The target was the RNA polymerase sigma factor sigM from Peptostreptococcus.

Target sequence: MKKTDFEKIYSQYHKNLYIYALSLCGDPNLSETLVQNTFTKAYLSYKPGGSLKFWLSKVLKNEFLNHIRHEAKFVDDPQLVFDKLHSDDNPINILIEEENMREIAIAISLLPINQRSVIMYRIYMQLTDKEISQIIGTSEVNIRKIRSRARQNLKKILEERNIGDRYDRQKRK

Starting minibinder sequence: MTKILRRKFKAAATSKHISKESIKYYAQQALSIFIGIDDDDDDDDDDAFELILELFYEYLLLQ

Predicted complex (target, then binder):
């Protein structure tokens, strides 16, 4: 990859990849390491002819799976550890001052990891359902189902927290 | 209605003229629709869901 092309791609995607990594591991230092390793591989190895966004997303996930393999007691299947991840030990750990945005971040962090991942791929990396299905290893139909469950769960979480949208139901409508 | 709100936000975001105050306004509107008392309109729920995620994304970019 040309140096000037790399600098543009880094500026364009660094923050997006960092936020995705932080959603996976909750650790700012590990997140930066995963992102730097991903961009190092992009500089050295990426070949034009496909979606760069898809490639970066896939490599970042693989970097995280490699990390799990090194840290988990059962290294045979890091995907099983990944599938069990929840927000309890990896909240989005950035300072968010706006109340509604903070509540949305908390609600996203409470989603099961596959639901959270689908949202992050779609919104931050702007991947298609086909691309997301290839990264997660499932069908496009199942991606749509996961997205629907994520919508339902996000709505439930926000309703249960009763925060950021306290409407007067008697005065509305 | 949600489709109009989402279109207005996307136009502002594409132009790079979106402010934190605009995001706050659109977020209040989108959350009101998404969480609303009546769940009569599944299409509005989906549109509000997408808008909430897009607003969150744009907010994080302004950080």
């Amino acid at each position: 990859m040309k140096k000037t092309d790399f600098e543009k791609i880094y500026s364009q995607y660094h923050k997006n990849l960092y936020i995705y990594a932080l959603s996976l591991c909750g650790d700012p230092n590990l997140s930066e390491t995963l992102v730097q390793n991903t961009f190092t591989k992009a500089y050295l190895s990426y070949k034009p002819g496909g979606s760069l966004k898809f490639w970066l997303s896939k490599v970042l996930k693989n970097e995280f799976l490699n990390h799990i393999r090194h840290e988990a007691k059962f290294v045979d299947d890091p995907q099983l550890v990944f599938d069990k991840l929840h927000s309890d030990d990896n909240p989005i750990n950035i300072l968010i001052e706006e109340e509604n945005m903070r509540e949305i971040a908390i609600a996203i962090s409470l989603l099961p990891i596959n639901q959270r991942s689908v949202i992050m791929y779609r919104i931050y990396m702007q991947l298609t359902d086909k691309e997301i299905s290839q990264i997660i290893g499932t069908s496009e139909v199942n991606i749509r189902k996961i997205r629907s469950r994520a919508r339902q769960n996000l709505k439930k979480i926000l309703e249960e927290r009763n925060i950021g949208d306290r409407y007067d139901r008697q005065k509305r409508k | 209605m949600t489709k109009i709100l989402r279109r207005k936000f996307k136009a502002a975001a594409t132009s790079k003229h979106i402010s934190k105050e605009s995001i706050k306004y659109y977020a209040q509107q989108a959350l009101s629709i998404f969480i609303g008392i009546d769940d009569d309109d599944d299409d509005d729920d989906d549109d509000a869901f997408e808008l909430i995620l897009e607003l969150f994304y744009e907010y994080l970019l302004l950080q």

Every verdict on binding is a prediction drawn from a modeled interface, so structures and outcomes alike were computed, not measured.

Trial 1 made the substitutions F56Y and L60R in the third helix of the starting binder, the initial reference. Phe56 had rested against target Met101, Ile104, Ala105 and Ile108, and Leu60 against target Ile19 and Tyr124. The pair scored level with the reference and was not kept. Tyr56 traded Ile104 for a hydrogen bond to target Asn93, while Arg60 met target Leu22 and Ile92 and formed a salt bridge with Asp89. Polar gains may have offset lost packing.

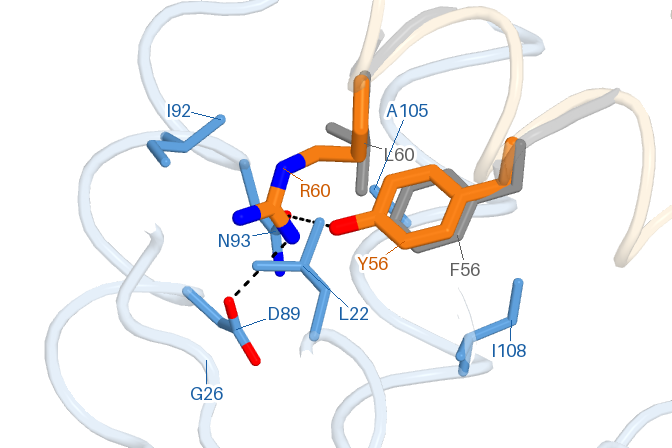
F56Y and L60R near target Leu22, Asp89 and Asn93, with old side chains gray, new ones orange and target residues blue. Throughout, dashed lines are the polar contacts of just the one model drawn; the description keeps to bonds found in a majority of the models.

Trial 2 introduced E54M at a binder glutamate with no steady target contact. It was computed to be unfavorable. Met54 reached target Ile123, while binder Tyr57 lost its hydrogen bond to target Asn16. Trial 1 had lost that bond without a net penalty, so the contacts left this result unexplained.

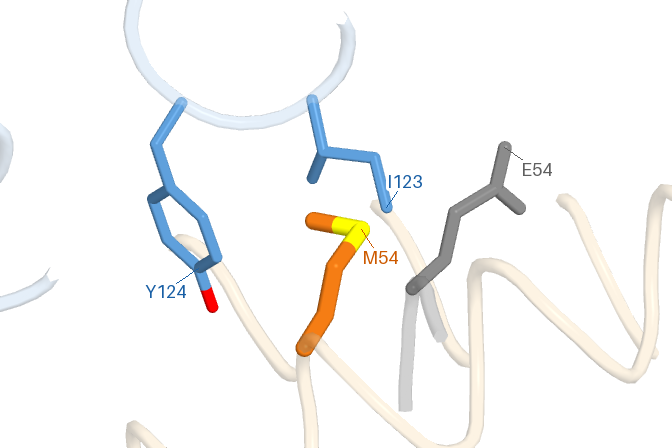
E54M beside target Ile123 and Tyr124.

Trial 3 combined S32T, F34Q, I35L and D39T in the binder's second helix and the following loop. Ser32 had touched target Tyr167, Phe34 target Arg151, Leu154, Lys155 and Leu158, and Ile35 target Leu158 and Glu159; Asp39 had paired with target Lys155. The variant scored far below the reference and could not be placed reliably. Removing an aromatic ring and a salt bridge together plausibly undermined this patch.

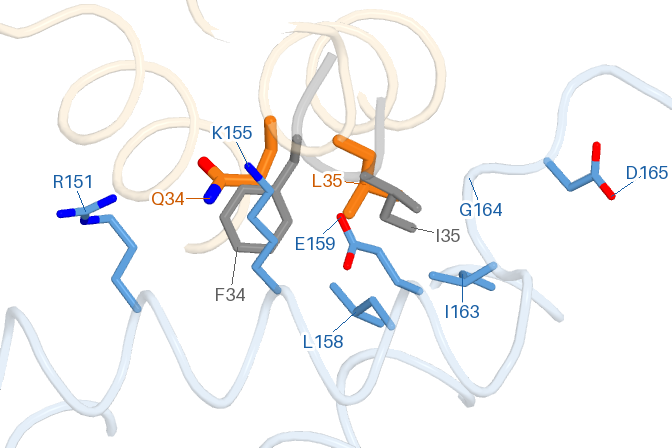
I35L and F34Q with target Arg151, Lys155, Leu158 and Glu159.

Trial 4 returned to the binder's unengaged Glu54 with E54Q. The substitution was computed to be neutral. Gln54 only grazed target Ile123, suggesting that the negative charge here mattered little.

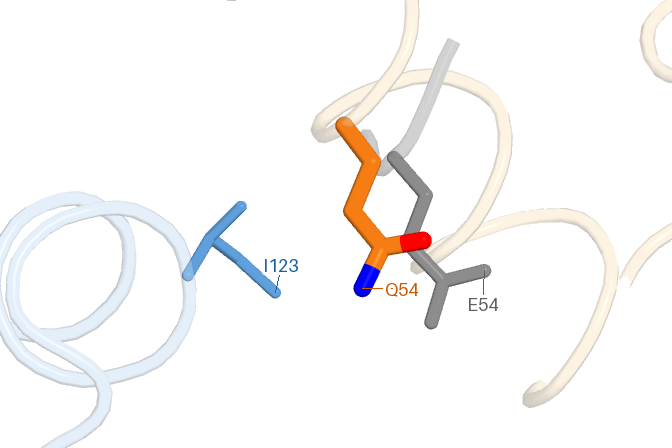
E54Q near target Ile123.

In trial 5, I37W and Y59W replaced a binder loop residue with no steady partner and a tyrosine that lay against target Ile96, Glu98 and Met101, hydrogen-bonding to the Glu98 backbone. This design scored below the reference. Trp37 merely brushed target Lys155, and Trp59 kept the packing but lost the bond. The missing hydroxyl was a possible cause, though it was not tested separately.

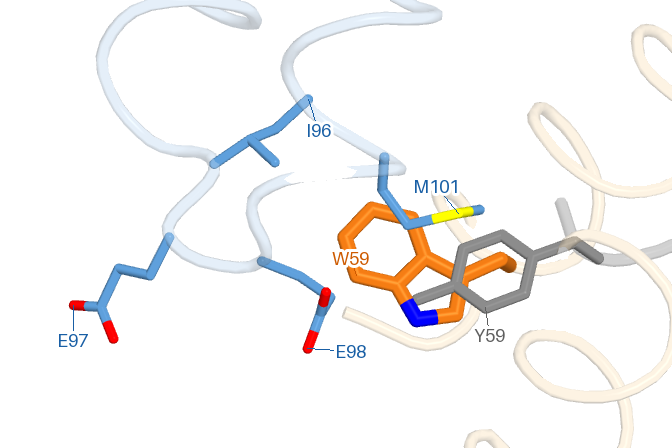
Y59W among target Ile96, Glu98 and Met101.

Trial 6 brought together A27S, E50Q, I52N and L53K. Binder Ala27 had skimmed target Met101, Glu50 had formed a salt bridge with target Arg147, Ile52 had contacted target Ile104, and Leu53 target Ile119 and Ile123. The set was computed to be strongly unfavorable, and no trustworthy pose emerged. Polar groups are costly to bury against hydrocarbon, making Asn52 and Lys53 reasonable suspects.

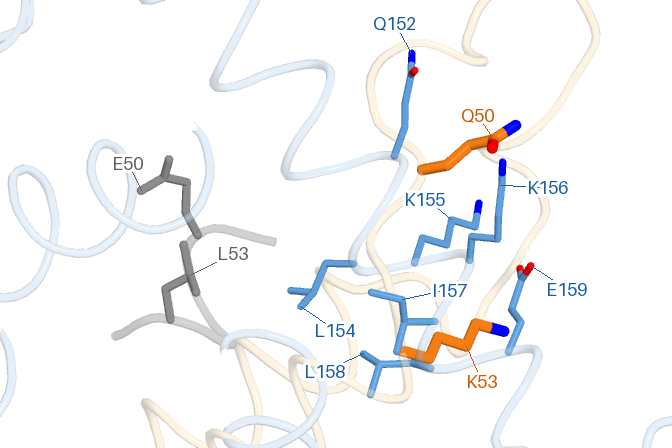
L53K and E50Q, laid onto the earlier design's pose, with target Leu154, Lys155 and Leu158.

Trial 7 tested Q63L at the binder's C terminus, where glutamine had hydrogen-bonded to the backbone of target Leu95. It scored about even with the reference. Leu63 lightly touched target Leu95 and Ile96, and binder Tyr59 gained a bond to the backbone of target Glu97. The terminal bond seemed dispensable or replaceable.

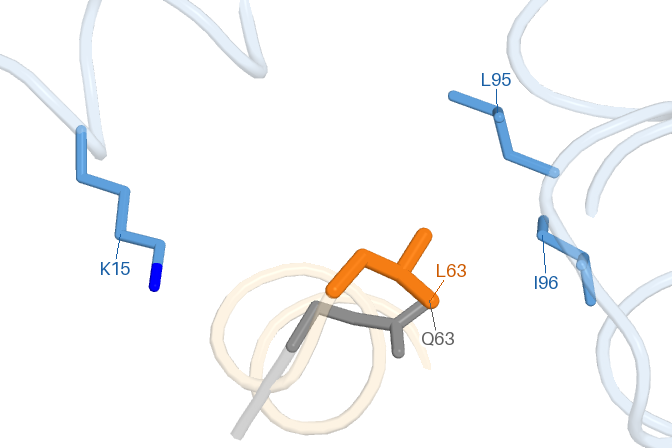
Q63L with target Lys15, Leu95 and Ile96.

Trial 8 joined F49M and Y57F to the earlier pair, F56Y and L60R. Binder Phe49 had contacted target Ile119, Ala150, Arg151 and Leu154, while Tyr57 had hydrogen-bonded to target Asn16 and leaned on Ile123 and Tyr124. The combination scored above the reference and replaced it.

Phe57 now sat among target Ile19, Leu22, Ser23, Ile108, Met120 and Tyr124. Met49 retained all its position's partners except Ala150, Tyr56 retained all four, and Arg60 lay along target Leu22 and Ile96 and bonded to the Gly26 backbone. Since F56Y and L60R had been neutral as a pair, the gain apparently required F49M, Y57F or both. Shedding the hydroxyl may have let the ring at 57 settle into a largely nonpolar pocket.

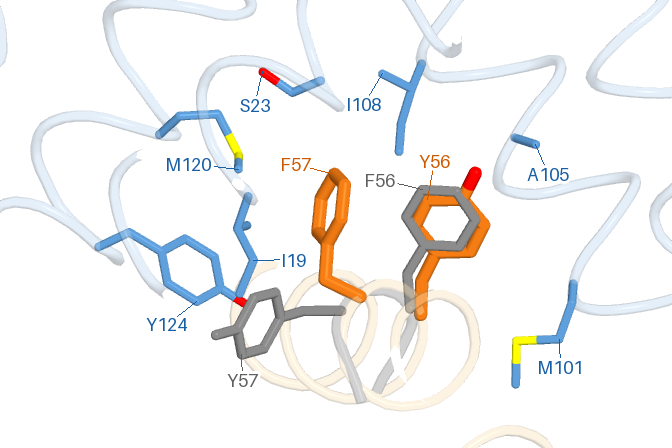
Y57F and F56Y near target Ile19, Met101, Ile108 and Met120, with the old binder laid onto the new pose.

Trial 9 applied Y56I to this reference, replacing the ring that spanned target Met101, Ile104, Ala105 and Ile108. The result was computed to be highly unfavorable, with no dependable placement of the binder. Both phenylalanine and tyrosine had been accommodated, so the site probably needed a broad aromatic face that the shorter, branched isoleucine could not supply.

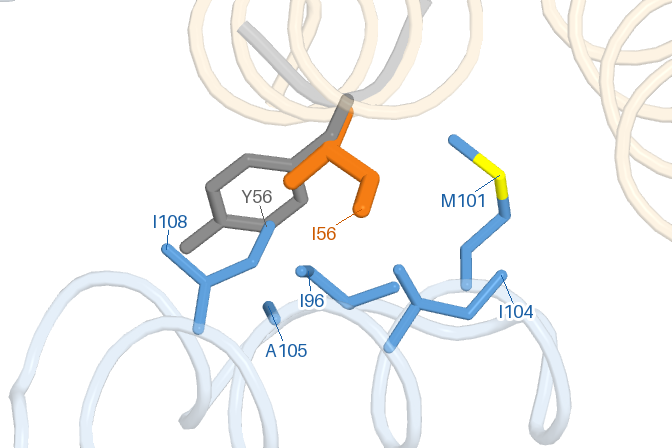
Y56I with target Met101, Ile104, Ala105 and Ile108.

Trial 10 paired K24A with D42E. Binder Lys24 had rested on target Glu98, and Asp42 had lacked a steady partner. Computed to be favorable, both substitutions were carried forward. Ala24 still touched Glu98, Glu42 formed a salt bridge with target Arg151, and binder Ala27 and Leu31 gained packing against target Met101 and Leu158, respectively. A smaller residue at 24 may have let the second helix sit closer, while glutamate offered extra reach.

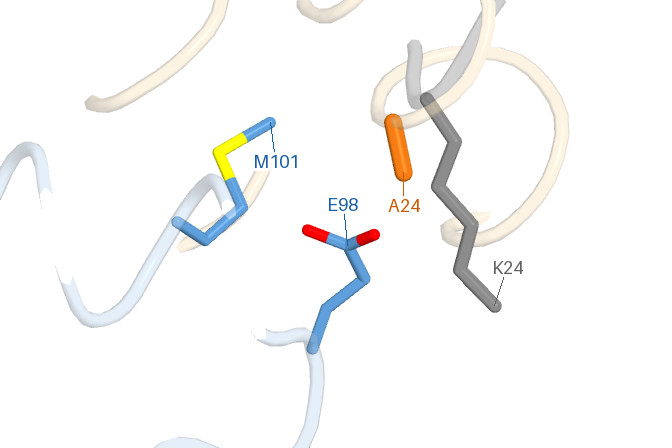
K24A beside target Glu98 and Met101.

In trial 11, E42Y removed the glutamate that paired with target Arg151. The variant scored on a par with the reference, which stayed in place. Tyr42 found no lasting contact. The salt bridge therefore appeared inessential, and was unlikely to explain the previous gain by itself.

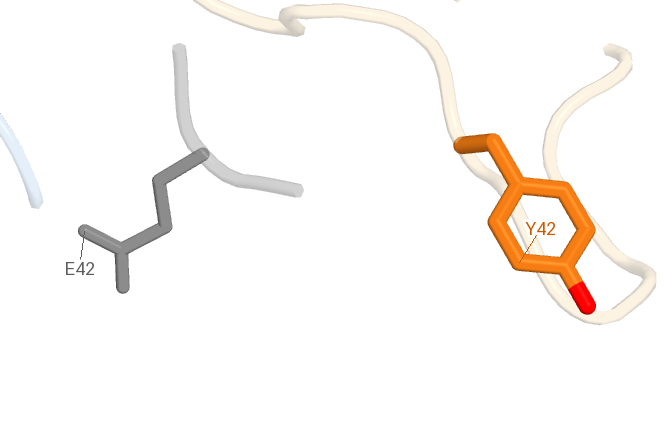
E42Y, with the old binder laid onto the new pose and no target residue near enough to draw.

Trial 12 made the single substitution D45Q. Binder Asp45 had lain against target Arg151 and formed a salt bridge with Lys155. This design scored above the reference and took its place. Gln45 kept the Arg151 packing and added a hydrogen bond to it, while binder Gln28 and the Ala24 backbone gained bonds to target Asn100. A neutral amide may have eased repulsion within the binder's very acidic stretch while still engaging the arginine.

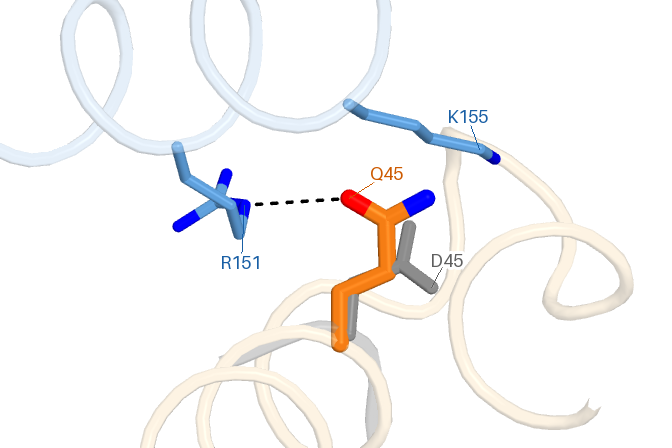
D45Q with target Arg151 and Lys155.

Trial 13 tried Q45H and F57W, altering the binder glutamine bonded to target Arg151 and the ring in the pocket around target Ile19, Ile108 and Met120. Together they were computed to be unfavorable. His45 preserved the Arg151 contacts, but Trp57 lost Ile108. Binder Gln28 also lost its bond to target Asn100, and Glu42 its salt bridge. The larger indole may have fitted poorly, although histidine could have contributed.

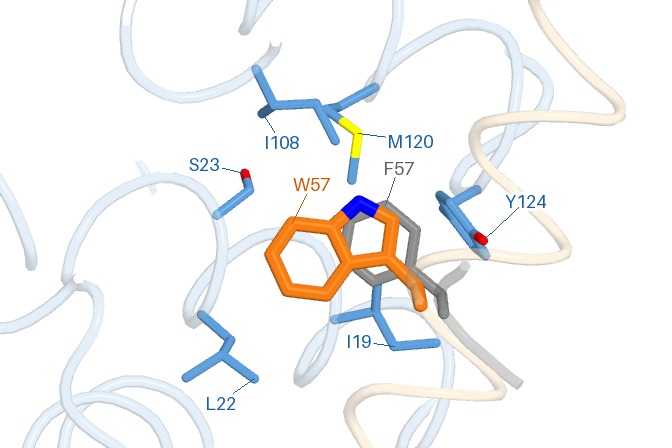
F57W among target Ile19, Leu22, Ile108, Met120 and Tyr124.

Trial 14 comprised E21V, I35V, E42R and L53T. Binder Glu21 had grazed target Glu98, Ile35 had touched target Glu159, Glu42 had paired with target Arg151, and Leu53 had contacted target Ile108 and Ile123. The variant scored below the reference. Both valines kept the earlier contacts, but Arg42 put a positive charge beside Arg151. Thr53 exchanged Ile108 for target Ile119, and binder Phe57 lost Ile108 and Tyr124. Repulsion and poorer packing were both plausible causes.

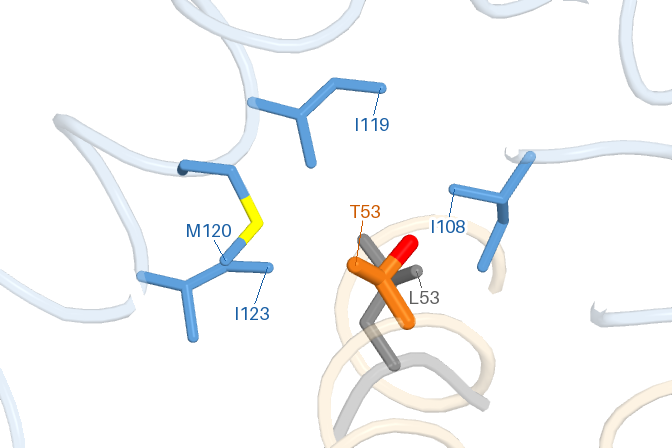
L53T near target Ile108, Ile119 and Ile123.

Trial 15 used Y59R to replace the tyrosine that lay on target Ile96, Glu98 and Met101 and bonded to the Glu98 backbone. The substitution was computed to be unfavorable. Arg59 made a salt bridge with Glu98 and kept Met101, but the Ile96 contact, the backbone bond and both binder bonds to target Asn100 disappeared. Taken with trial 5, this suggested that tyrosine's combination of ring and hydroxyl suited the site.

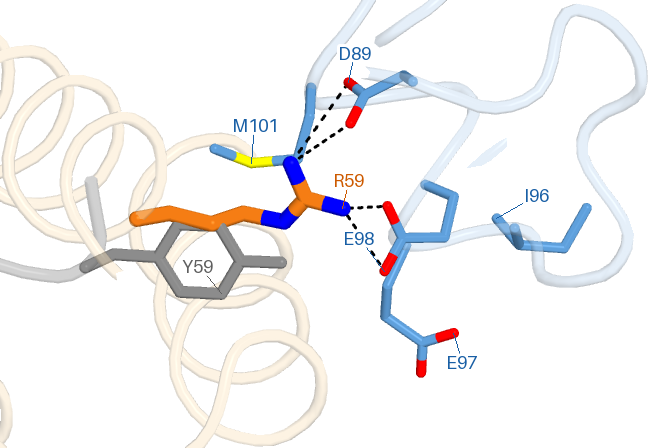
Y59R beside target Ile96, Glu98 and Met101.

Trial 16 introduced Q28D, F34Y, E54D and E58Q. Binder Gln28 had bonded to target Asn100, Phe34 had covered target Arg151, Lys155 and Leu158, Glu54 had brushed target Tyr124, and Glu58 had paired with target Lys15. The design scored below the reference. Asp28 kept its bond, Tyr34 bonded to the Arg151 and Lys155 backbones, and Asp54 bonded to Tyr124. However, the Lys15 salt bridge vanished, as did packing of binder Ala27 on target Met101 and Phe57 on target Ile108. The added hydrogen bonds apparently could not repay those losses.

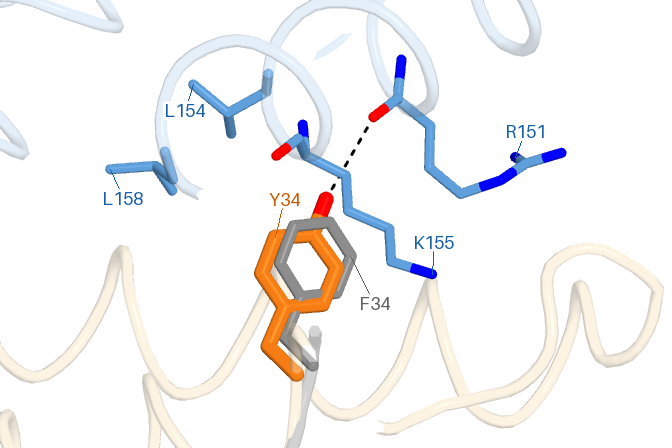
F34Y with target Arg151, Leu154, Lys155 and Leu158.

Trial 17 combined K20L, Q28E, D46E and L53I. Binder Lys20 had no steady partner, Gln28 had bonded to target Asn100, Asp46 had paired with target Arg151, and Leu53 had touched target Ile108 and Ile123. The set was computed to be neutral and was not adopted. Leu20 stayed unengaged, Glu28 scarcely reached Asn100, and Ile53 kept only Ile123. Glu46 formed salt bridges with target Arg122 and Arg147, perhaps compensating.

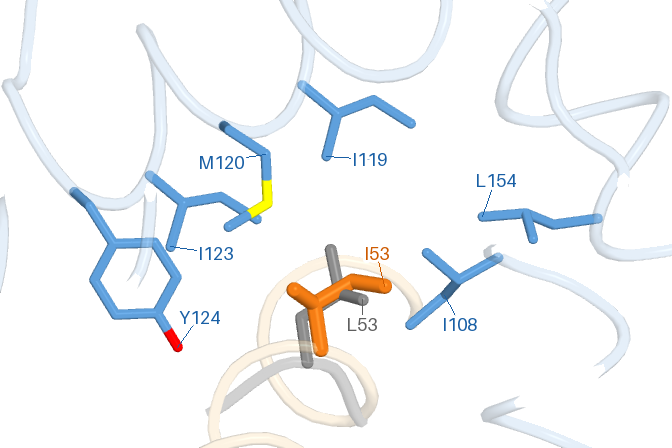
L53I among target Ile108, Ile119, Met120 and Ile123.

Trial 18 made L31V, I35L, G36S and D46E. Binder Leu31 had contacted target Ile104 and Leu158, Ile35 target Glu159, and Asp46 target Arg151, while Gly36 had no steady contact. The variant scored about the same as the reference, which was retained. Val31 lost Leu158, but Leu35 picked it up along with target Lys155, possibly balancing the loss. Ser36 remained free, and Glu46 paired with target Arg122. The tolerance of I35L here hinted that it had not driven the drop in trial 3.

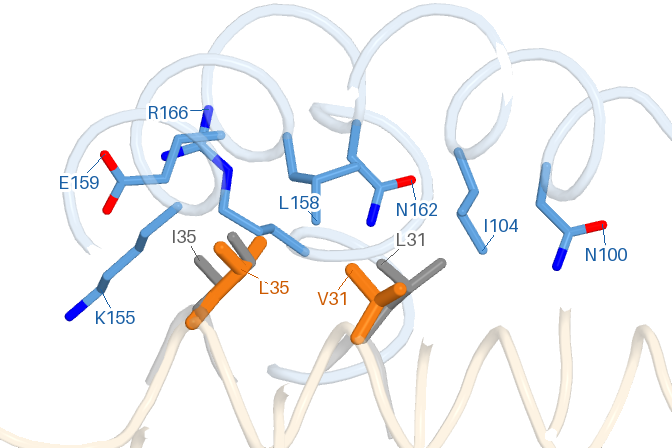
I35L and L31V near target Ile104, Lys155, Leu158 and Glu159.

The best design overall came from trial 12. It carried K24A, D42E, D45Q, F49M, F56Y, Y57F and L60R, and scored far above the start with a confidently predicted interface.

Final sequence: MTKILRRKFKAAATSKHISKESIAYYAQQALSIFIGIDDDDEDDQDDAMELILELYFEYRLLQ

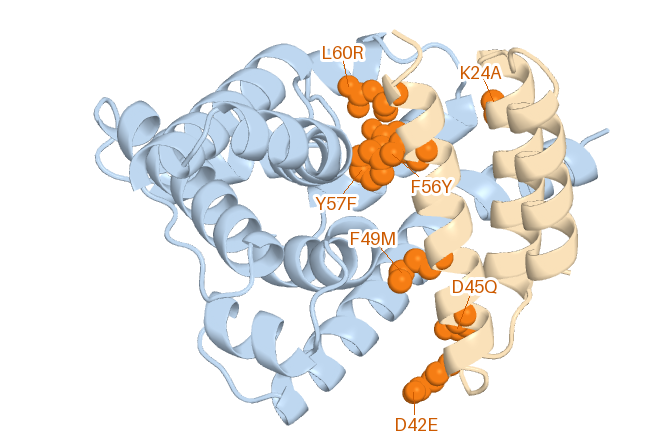
The whole final complex, with the target pale blue, the binder pale orange and side chains that differ from the start as orange spheres.

The predictions favored a hydrophobic face on the binder's third helix: an aromatic ring at 56 over target Met101, Ile104, Ala105 and Ile108, phenylalanine at 57 in the pocket around target Ile19 and Met120, and nonpolar support at 49, 52 and 53. Tyrosine was preferred at 59, where it both packed and bonded to the target backbone. On the binder's second helix, the favored design had a small residue at 24 and hydrophobic ones at 31, 34 and 35.

Near target Arg151 and Lys155, the predictions favored neutral glutamine at binder position 45 amid acidic neighbors, with some freedom at 42 and 46. They went against removing the ring at 56, and against designs with polar residues at 34, 52 or 53, tryptophan at 57 or 59, or arginine facing Arg151, although these were tested only in combinations. Extra hydrogen bonds or salt bridges were no dependable replacement for well-fitted nonpolar packing.